Designing an antibody Fv against a bacterial PadR-family regulator

A tryptophan stands out on one strand of the binding site, beside a helix that presents tyrosine, proline, histidine and several charged side chains. The target is a bacterial transcription regulator containing a PadR N-terminal domain, and the binder is an antibody Fv.

Target sequence: MELRGHLDLMLLSSLRQLGSAHGYAIIVALRDGSDGVFDLPEGTVYPALHRLERAGLVNSDWDTSGARRRRVYRLTTDGTAALAAKQREWHAFAHGMRALIAPTASEGLA

Starting design: VH: QITLKESGPTLVKPTQTLTLTCTFSGFSLDEGEVYLSWIRQPPGKALEWLALIFGSEYIANNPSLKSRLTVTKDTSKNQVVLTMTNMDPVDTATYYCARFDYDTGDDYWGQGTLVTVSS VL: DIQMTQSPSSLSTSVGDRVTITCRASQGIRNKLAWYQQKPGKAPKLLIREASLLQSGVASRFSGSGSGTDFTFTISSLQPEDVATYFCQQFKKEPETFGQGTKLEIK

Predicted complex (target, then binder):
Amino acid sequence: MELRGHLDLMLLSSLRQLGSAHGYAIIVALRDGSDGVFDLPEGTVYPALHRLERAGLVNSDWDTSGARRRRVYRLTTDGTAALAAKQREWHAFAHGMRALIAPTASEGLA
Amino acid sequence: QITLKESGPTLVKPTQTLTLTCTFSGFSLDEGEVYLSWIRQPPGKALEWLALIFGSEYIANNPSLKSRLTVTKDTSKNQVVLTMTNMDPVDTATYYCARFDYDTGDDYWGQGTLVTVSS
Amino acid sequence: DIQMTQSPSSLSTSVGDRVTITCRASQGIRNKLAWYQQKPGKAPKLLIREASLLQSGVASRFSGSGSGTDFTFTISSLQPEDVATYFCQQFKKEPETFGQGTKLEIK
Repeated sequence: MELRGHLDLMLLSSLRQLGSAHGYAIIVALRDGSDGVFDLPEGTVYPALHRLERAGLVNSDWDTSGARRRRVYRLTTDGTAALAAKQREWHAFAHGMRALIAPTASEGLA
Repeated sequence: QITLKESGPTLVKPTQTLTLTCTFSGFSLDEGEVYLSWIRQPPGKALEWLALIFGSEYIANNPSLKSRLTVTKDTSKNQVVLTMTNMDPVDTATYYCARFDYDTGDDYWGQGTLVTVSS
Repeated sequence: DIQMTQSPSSLSTSVGDRVTITCRASQGIRNKLAWYQQKPGKAPKLLIREASLLQSGVASRFSGSGSGTDFTFTISSLQPEDVATYFCQQFKKEPETFGQGTKLEIK
């Protein structure tokens, strides 16, 4: 599965669910929410968060409210809109893929 | 201990290609929220951002120099290489390699290397 | 590109005086502004990130404030070791850009 084409959707979706999160919490949420399928390295996730922030789809601030000072990410208004658009694209793609790779009724699994 | 050091020629003739290497230790570009940047400063002038690398996959170049700049990395050697074509006397500057941790705020700079472009 | 206009370009004042340097961005950068100190022959040193966050090990007489387009850097009581050039930098949008610098001297 080509993950690069959908990384933005994964990150924006995780932030919507978390509300706000530091970068490592996002990595953990992706892994745990996918039962280990999306076990992504920091070297992939953090550059994507940077790209999303530069594009105005997320903001980040250094949060001093916890026991440990951490950079915390959250969606912007534009990020929420982009998430909705990416979700529509994904649903169309996933629908087509499921139809294409589904076994036929005459060869169904025993 | 984090260190960075710039290496390469200190004298370049006009039209030649400059190649500078930043050799670093004490961190990995694949860990955390780490920028590695190339920044230059002409004598007596402001700093100018040239390029950055963020993690393993993100590279951005200054668009005013984009056709002249290439930045590559070799994570096995802990090196980032700046290549700049068609050097001109206005490119005379001290060239810095710098690391910034976007999460912790720690910054580290190499000592810089003066590159003079003259006939 | 986001232009950073720094003021004043130079400043000469006395030990103990309050120093104020300003930067104005040509478009909004929220809080994505840094302040640097540079002494002759040395690399810049980051003092303040995200407009107001003081770096570890930096003296408390240094401070920053502002958001959006207008930013202020302050030394509450100038010390002899503070003689340097000070730069602002925006990192909201690529290319990242620097102010022209303020050369600070003691009378």

Binder residues are marked HC (heavy chain) or LC (light chain), and unmarked residues belong to the target. Numbering runs sequentially along each chain rather than following an antibody scheme. All structures and binding effects here are computed estimates that only experiments could confirm. Each variant is built on and compared with the reference, meaning the best design so far.

1. Q: LC R30, in CDR-L1, rests against N59 and forms a salt bridge with D61. Does LC R30D make the binder stick better? A: No, predicted binding stays roughly where it was, and the reference stands. The aspartate only grazes N59, and the bridge to D61 disappears, as does one between LC K32 and E53. Neither appears essential here.

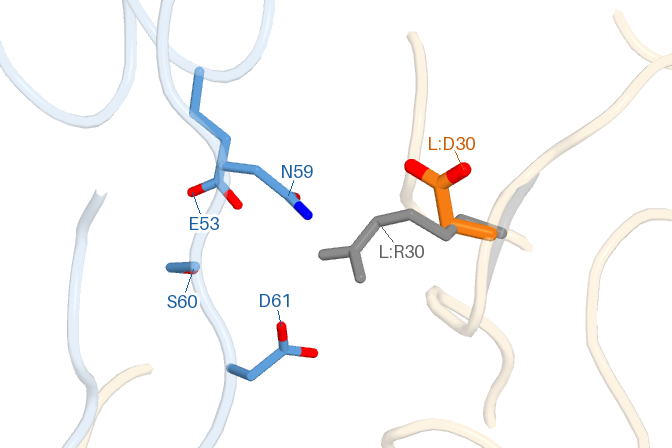
LC R30D is shown near target E53, N59, S60 and D61, with the old side chain gray, the new one orange and target residues blue. The close-ups each come from a single predicted structure, whose polar contacts are dashed; only those that persist from model to model count as bonds in the text.

2. Q: HC D103, in CDR-H3, hydrogen-bonds through its backbone to W62 and also bonds to the backbone of R71. Is binding preserved in the HC D103Y variant? A: No, it is predicted to fall sharply. The variant has no reliable bound structure, so we can only infer that a large ring fits poorly where a short, polar side chain lay against the target's strands.

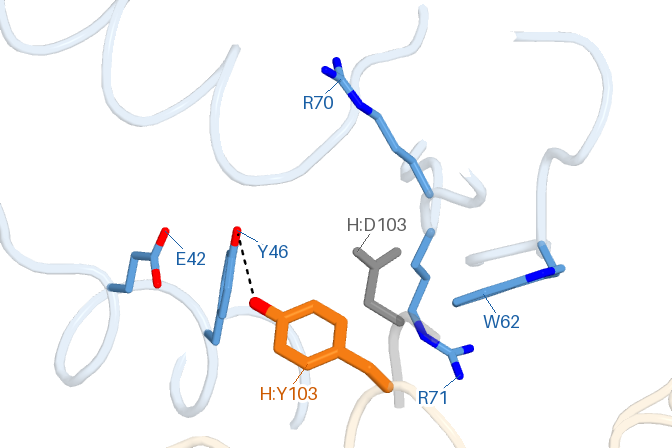
HC D103Y is shown with target E42, Y46, W62, R70 and R71.

3. Q: HC Y102, in CDR-H3, hydrogen-bonds to E53 and S60, lies against E53 and R71, and bonds to R71 through its backbone. Assume HC Y102S is introduced: is binding predicted to drop? A: Yes, it is. Serine keeps only the backbone bond, while HC E33 loses its hydrogen bond to Y73 and sits near the like-charged E42. Serine is probably too short to replace the ring and its distant hydroxyl.

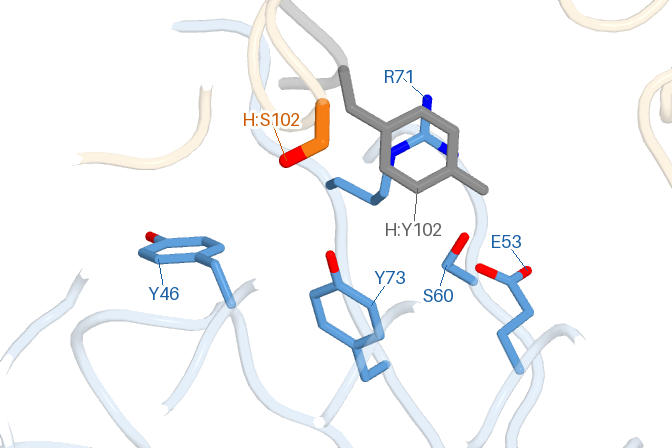
HC Y102S is shown with target Y46, E53, S60, R71 and Y73.

4. Q: HC Y35, in CDR-H1, leans on H50 and hydrogen-bonds to it. Claim: HC Y35E is a better binder than the reference. Agree or disagree? A: Disagree; it is predicted to bind far worse. No dependable arrangement emerges. Glutamate can accept a hydrogen bond, but it presumably cannot replace an aromatic surface against the histidine.

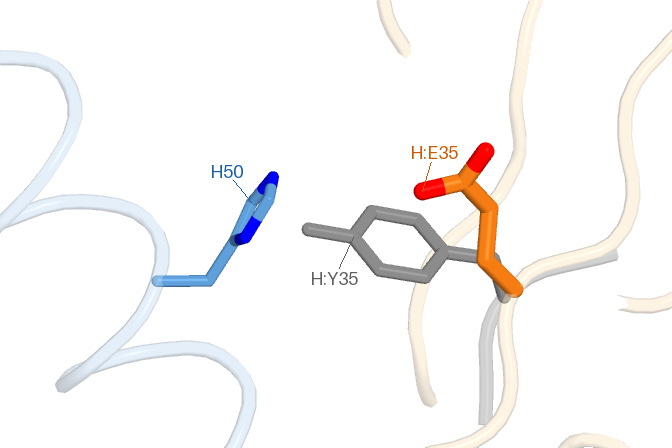
HC Y35E is shown with target H50.

5. Q: Return to LC R30, with its contacts to N59 and D61. Would you expect LC R30W to improve binding? A: No, it makes predicted binding worse. Tryptophan lies against N59 and T76, and LC K32 gains a hydrogen bond to N59, but the D61 salt bridge is gone. Since aspartate gives up that bridge at little cost, the ring's bulk or hydrophobicity is the likelier problem.

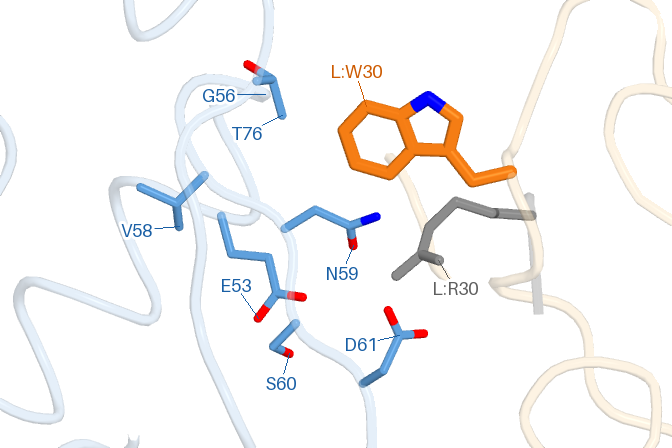
LC R30W is shown with target residues including N59, S60, D61 and T76.

6. Q: HC F54, in CDR-H2, sits against Y46, P47 and H50 on the target's helix. Is binding preserved with HC F54L? A: It is predicted to be preserved and improved, so this variant becomes the reference. Leucine keeps P47 and H50 and lets go of Y46. A smaller hydrophobic side chain may fit the helix more comfortably, though the contacts alone do not explain the gain.

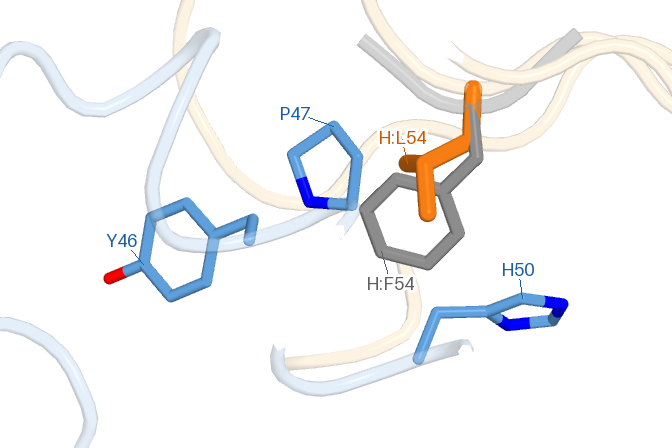
HC F54L is shown with target Y46, P47 and H50.

7. Q: LC K32, in CDR-L1, forms a salt bridge with E53 and hydrogen-bonds to the S60 backbone, close to the positive R71. With LC K32H, is binding predicted to drop? A: Yes, steeply. The complex cannot be placed with confidence. Histidine is shorter and mostly neutral, so it probably cannot do the work of lysine's charged tip.

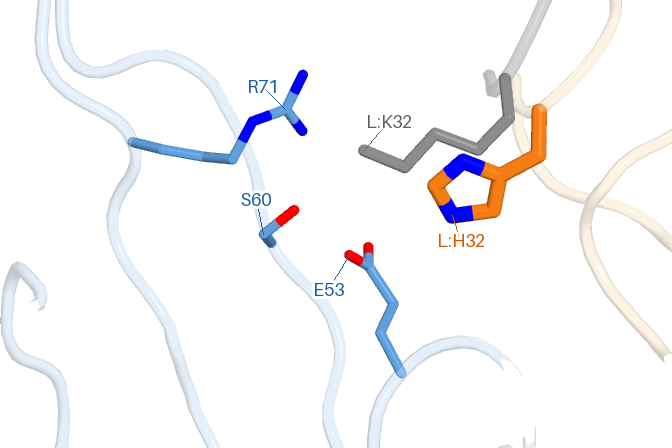
LC K32H is shown with target E53, S60 and R71.

8. Q: LC K93, in CDR-L3, only brushes R54. Claim: LC K93Y binds better than the reference. Agree or disagree? A: Disagree; the two are computed to be about equal, and lysine stays. Tyrosine makes equally little contact with R54, and LC R30 loses a hydrogen bond to the S60 backbone. The position seems too peripheral to matter much.

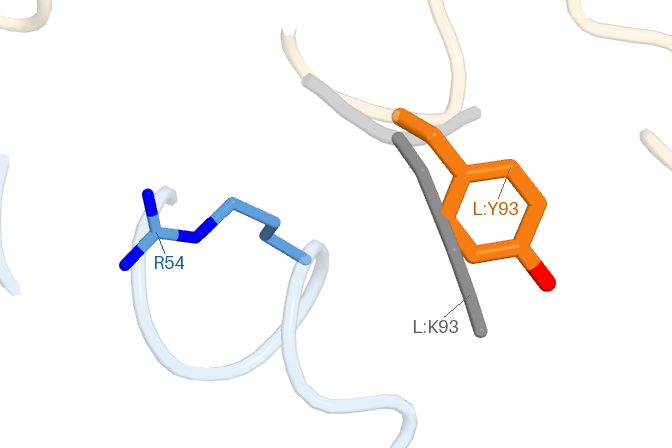
LC K93Y is shown with target R54.

9. Q: Consider LC K32 again, bonded to E53 and the S60 backbone. Does LC K32Q help the binder hold on? A: No, predicted binding is much worse, with no trustworthy structure to inspect. Glutamine can donate hydrogen bonds, so the result suggests that polarity without lysine's charge and reach is insufficient.

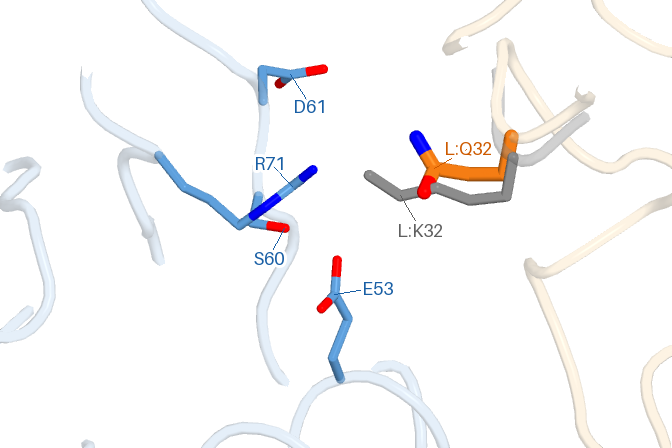
LC K32Q is laid onto the earlier design's pose, with target E53, S60, D61 and R71.

10. Q: HC Y102 engages E53, S60 and R71. Does binding survive HC Y102T? A: It is predicted to be greatly reduced, and the bound arrangement is uncertain. Like serine, threonine offers a hydroxyl without the ring that positions it. Its branched side chain might also disturb the loop's backbone.

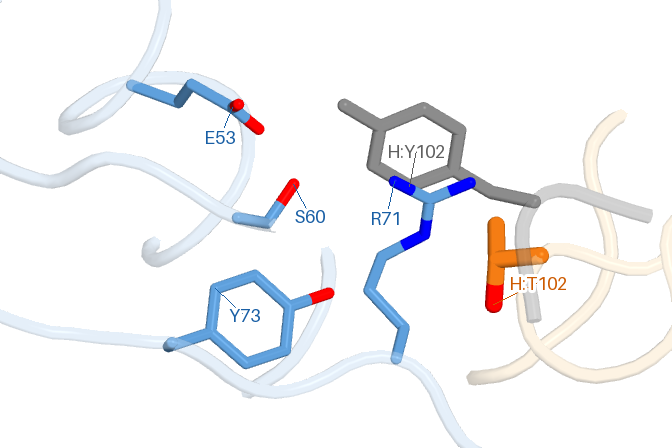
HC Y102T is shown with target E53, S60, R71 and Y73.

11. Q: Assume LC K32Y puts an aromatic ring where lysine meets E53 and S60. Is binding predicted to drop? A: Yes, by a wide margin, and no convincing complex results. Tyrosine is long and has a polar tip, yet fares like histidine and glutamine. A slender, positively charged side chain seems to be what fits here.

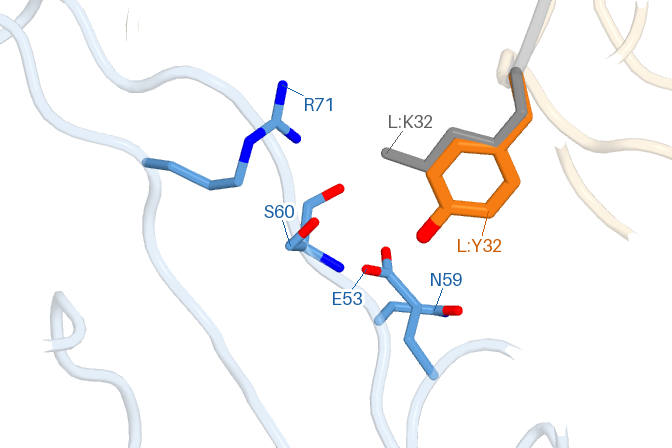
LC K32Y is laid onto the earlier design's pose, with target E53, N59, S60 and R71.

12. Q: HC Y35 still rests on H50 and bonds to it. Claim: with HC F54L in place, HC Y35E beats the reference. Agree or disagree? A: Disagree; modelled binding is far worse. Glutamate makes no lasting target contact. HC G32 loses its backbone bond to E42, and HC E33 leaves Y73 and lies near the like-charged E42. HC Y102 picks up H50, but this apparently cannot make up for the unsettled CDR-H1.

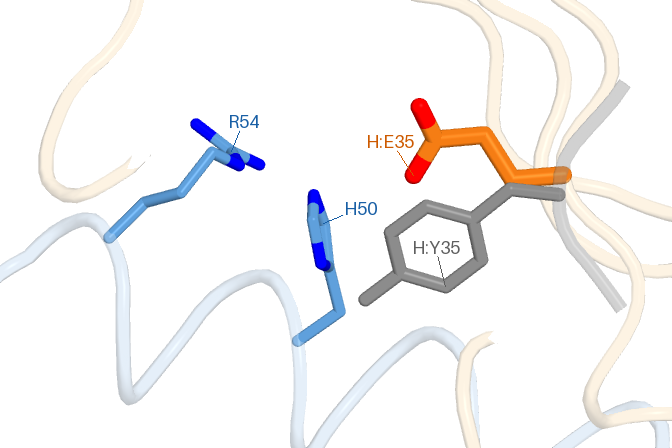
HC Y35E is shown with target H50 and R54.

13. Q: LC E94, in CDR-L3, hydrogen-bonds to H50 and forms a salt bridge with R54. In your view, does LC E94D strengthen binding? A: No, predicted binding hardly moves, and glutamate stays. The shorter acid keeps R54 but loses H50, which suggests that this hydrogen bond contributes little.

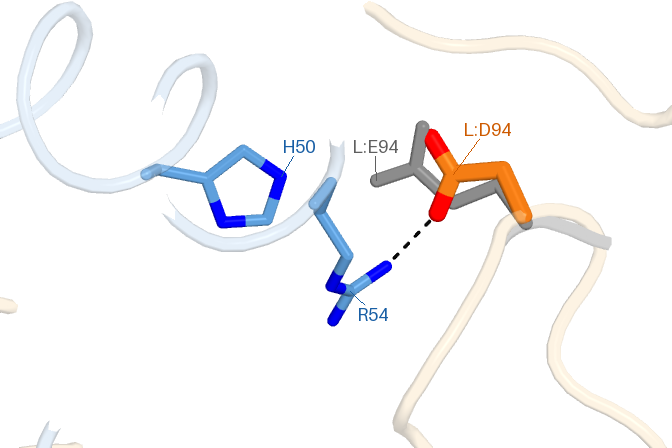
LC E94D is shown with target H50 and R54.

14. Q: LC R49, a framework residue, lies against the tryptophan W62. Is binding preserved with LC R49M? A: Yes, and it is predicted to improve, making this the new reference. Methionine still meets W62, which now also touches HC F100 and hydrogen-bonds to the HC Y102 backbone. LC Q55 gains a hydrogen bond to R69. A flexible, uncharged side chain probably suits the indole ring and lets neighboring loops settle closer.

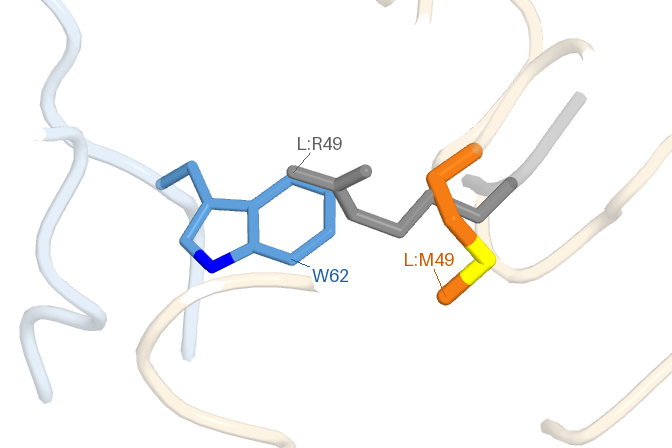
LC R49M is shown with target W62.

15. Q: HC Y35 keeps its ring contact and hydrogen bond with H50 in this reference. If HC Y35E is introduced now, is binding predicted to drop? A: Yes, plainly. Glutamate again finds no stable partner, HC G32 and HC E33 lose their holds on E42 and Y73, and HC E33 sits near E42. HC Y102 reaches Y46 and H50, but seemingly cannot stand in for the missing tyrosine.

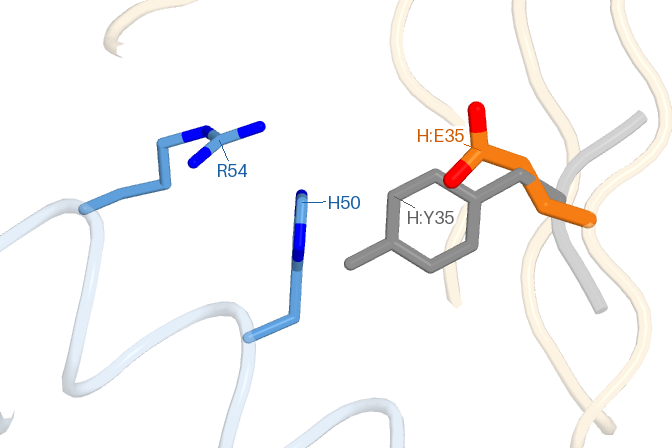
HC Y35E appears in close-up with target H50 and R54.

16. Q: LC K93 makes only glancing contact with R54. Claim: LC K93W is a better binder than the reference. Agree or disagree? A: Disagree; it is predicted to be about equal, so the reference stands. Tryptophan also just skims R54, while LC E94 settles against R54 and LC K32 loses its bridge to E53. A ring appears to find little to engage here.

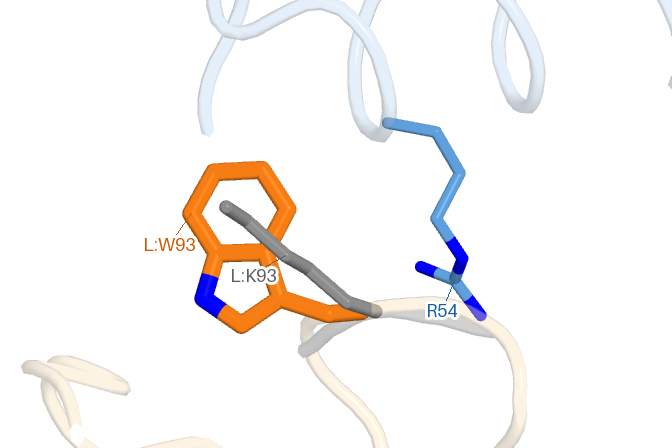
LC K93W is shown with target R54.

The best design carries the substitutions HC F54L and LC R49M. It is predicted to bind far better than the start, and its interface is modelled with confidence.

Final design: VH: QITLKESGPTLVKPTQTLTLTCTFSGFSLDEGEVYLSWIRQPPGKALEWLALILGSEYIANNPSLKSRLTVTKDTSKNQVVLTMTNMDPVDTATYYCARFDYDTGDDYWGQGTLVTVSS VL: DIQMTQSPSSLSTSVGDRVTITCRASQGIRNKLAWYQQKPGKAPKLLIMEASLLQSGVASRFSGSGSGTDFTFTISSLQPEDVATYFCQQFKKEPETFGQGTKLEIK

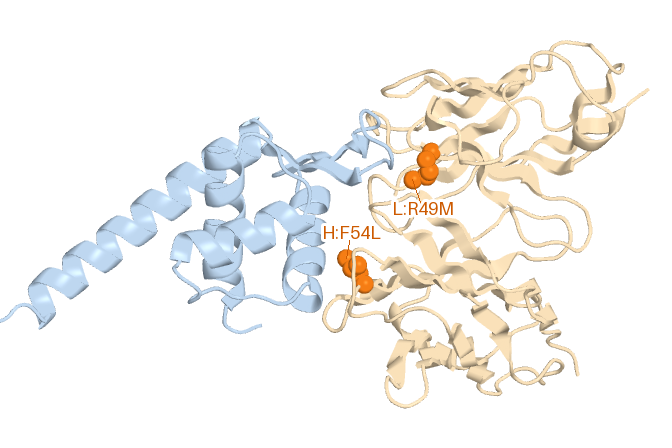
The whole final complex is shown with the target pale blue, the binder pale orange and the side chains that differ from the start as orange spheres.

What does this target want from a binder? The predictions favor tyrosine at HC 35 against H50, tyrosine at HC 102 among E53, S60 and R71, a compact aspartate at HC 103 beside the strands, and lysine at LC 32. That lysine probably offers more than its salt bridge to E53, since some variants lose the bridge at little predicted cost. The gains come from moderately sized hydrophobic side chains: leucine at HC 54 against P47 and H50, and methionine at LC 49 against W62.

There is more latitude at LC 94, where either acid pairs with R54, at LC 93, where aromatic rings change little, and at LC 30, which accepts arginine or aspartate. The predictions argue against replacing the HC 35 ring with an acid or the HC 102 ring with a small polar side chain, against neutral substitutions at LC 32, and against bulky aromatics at HC 103 or LC 30.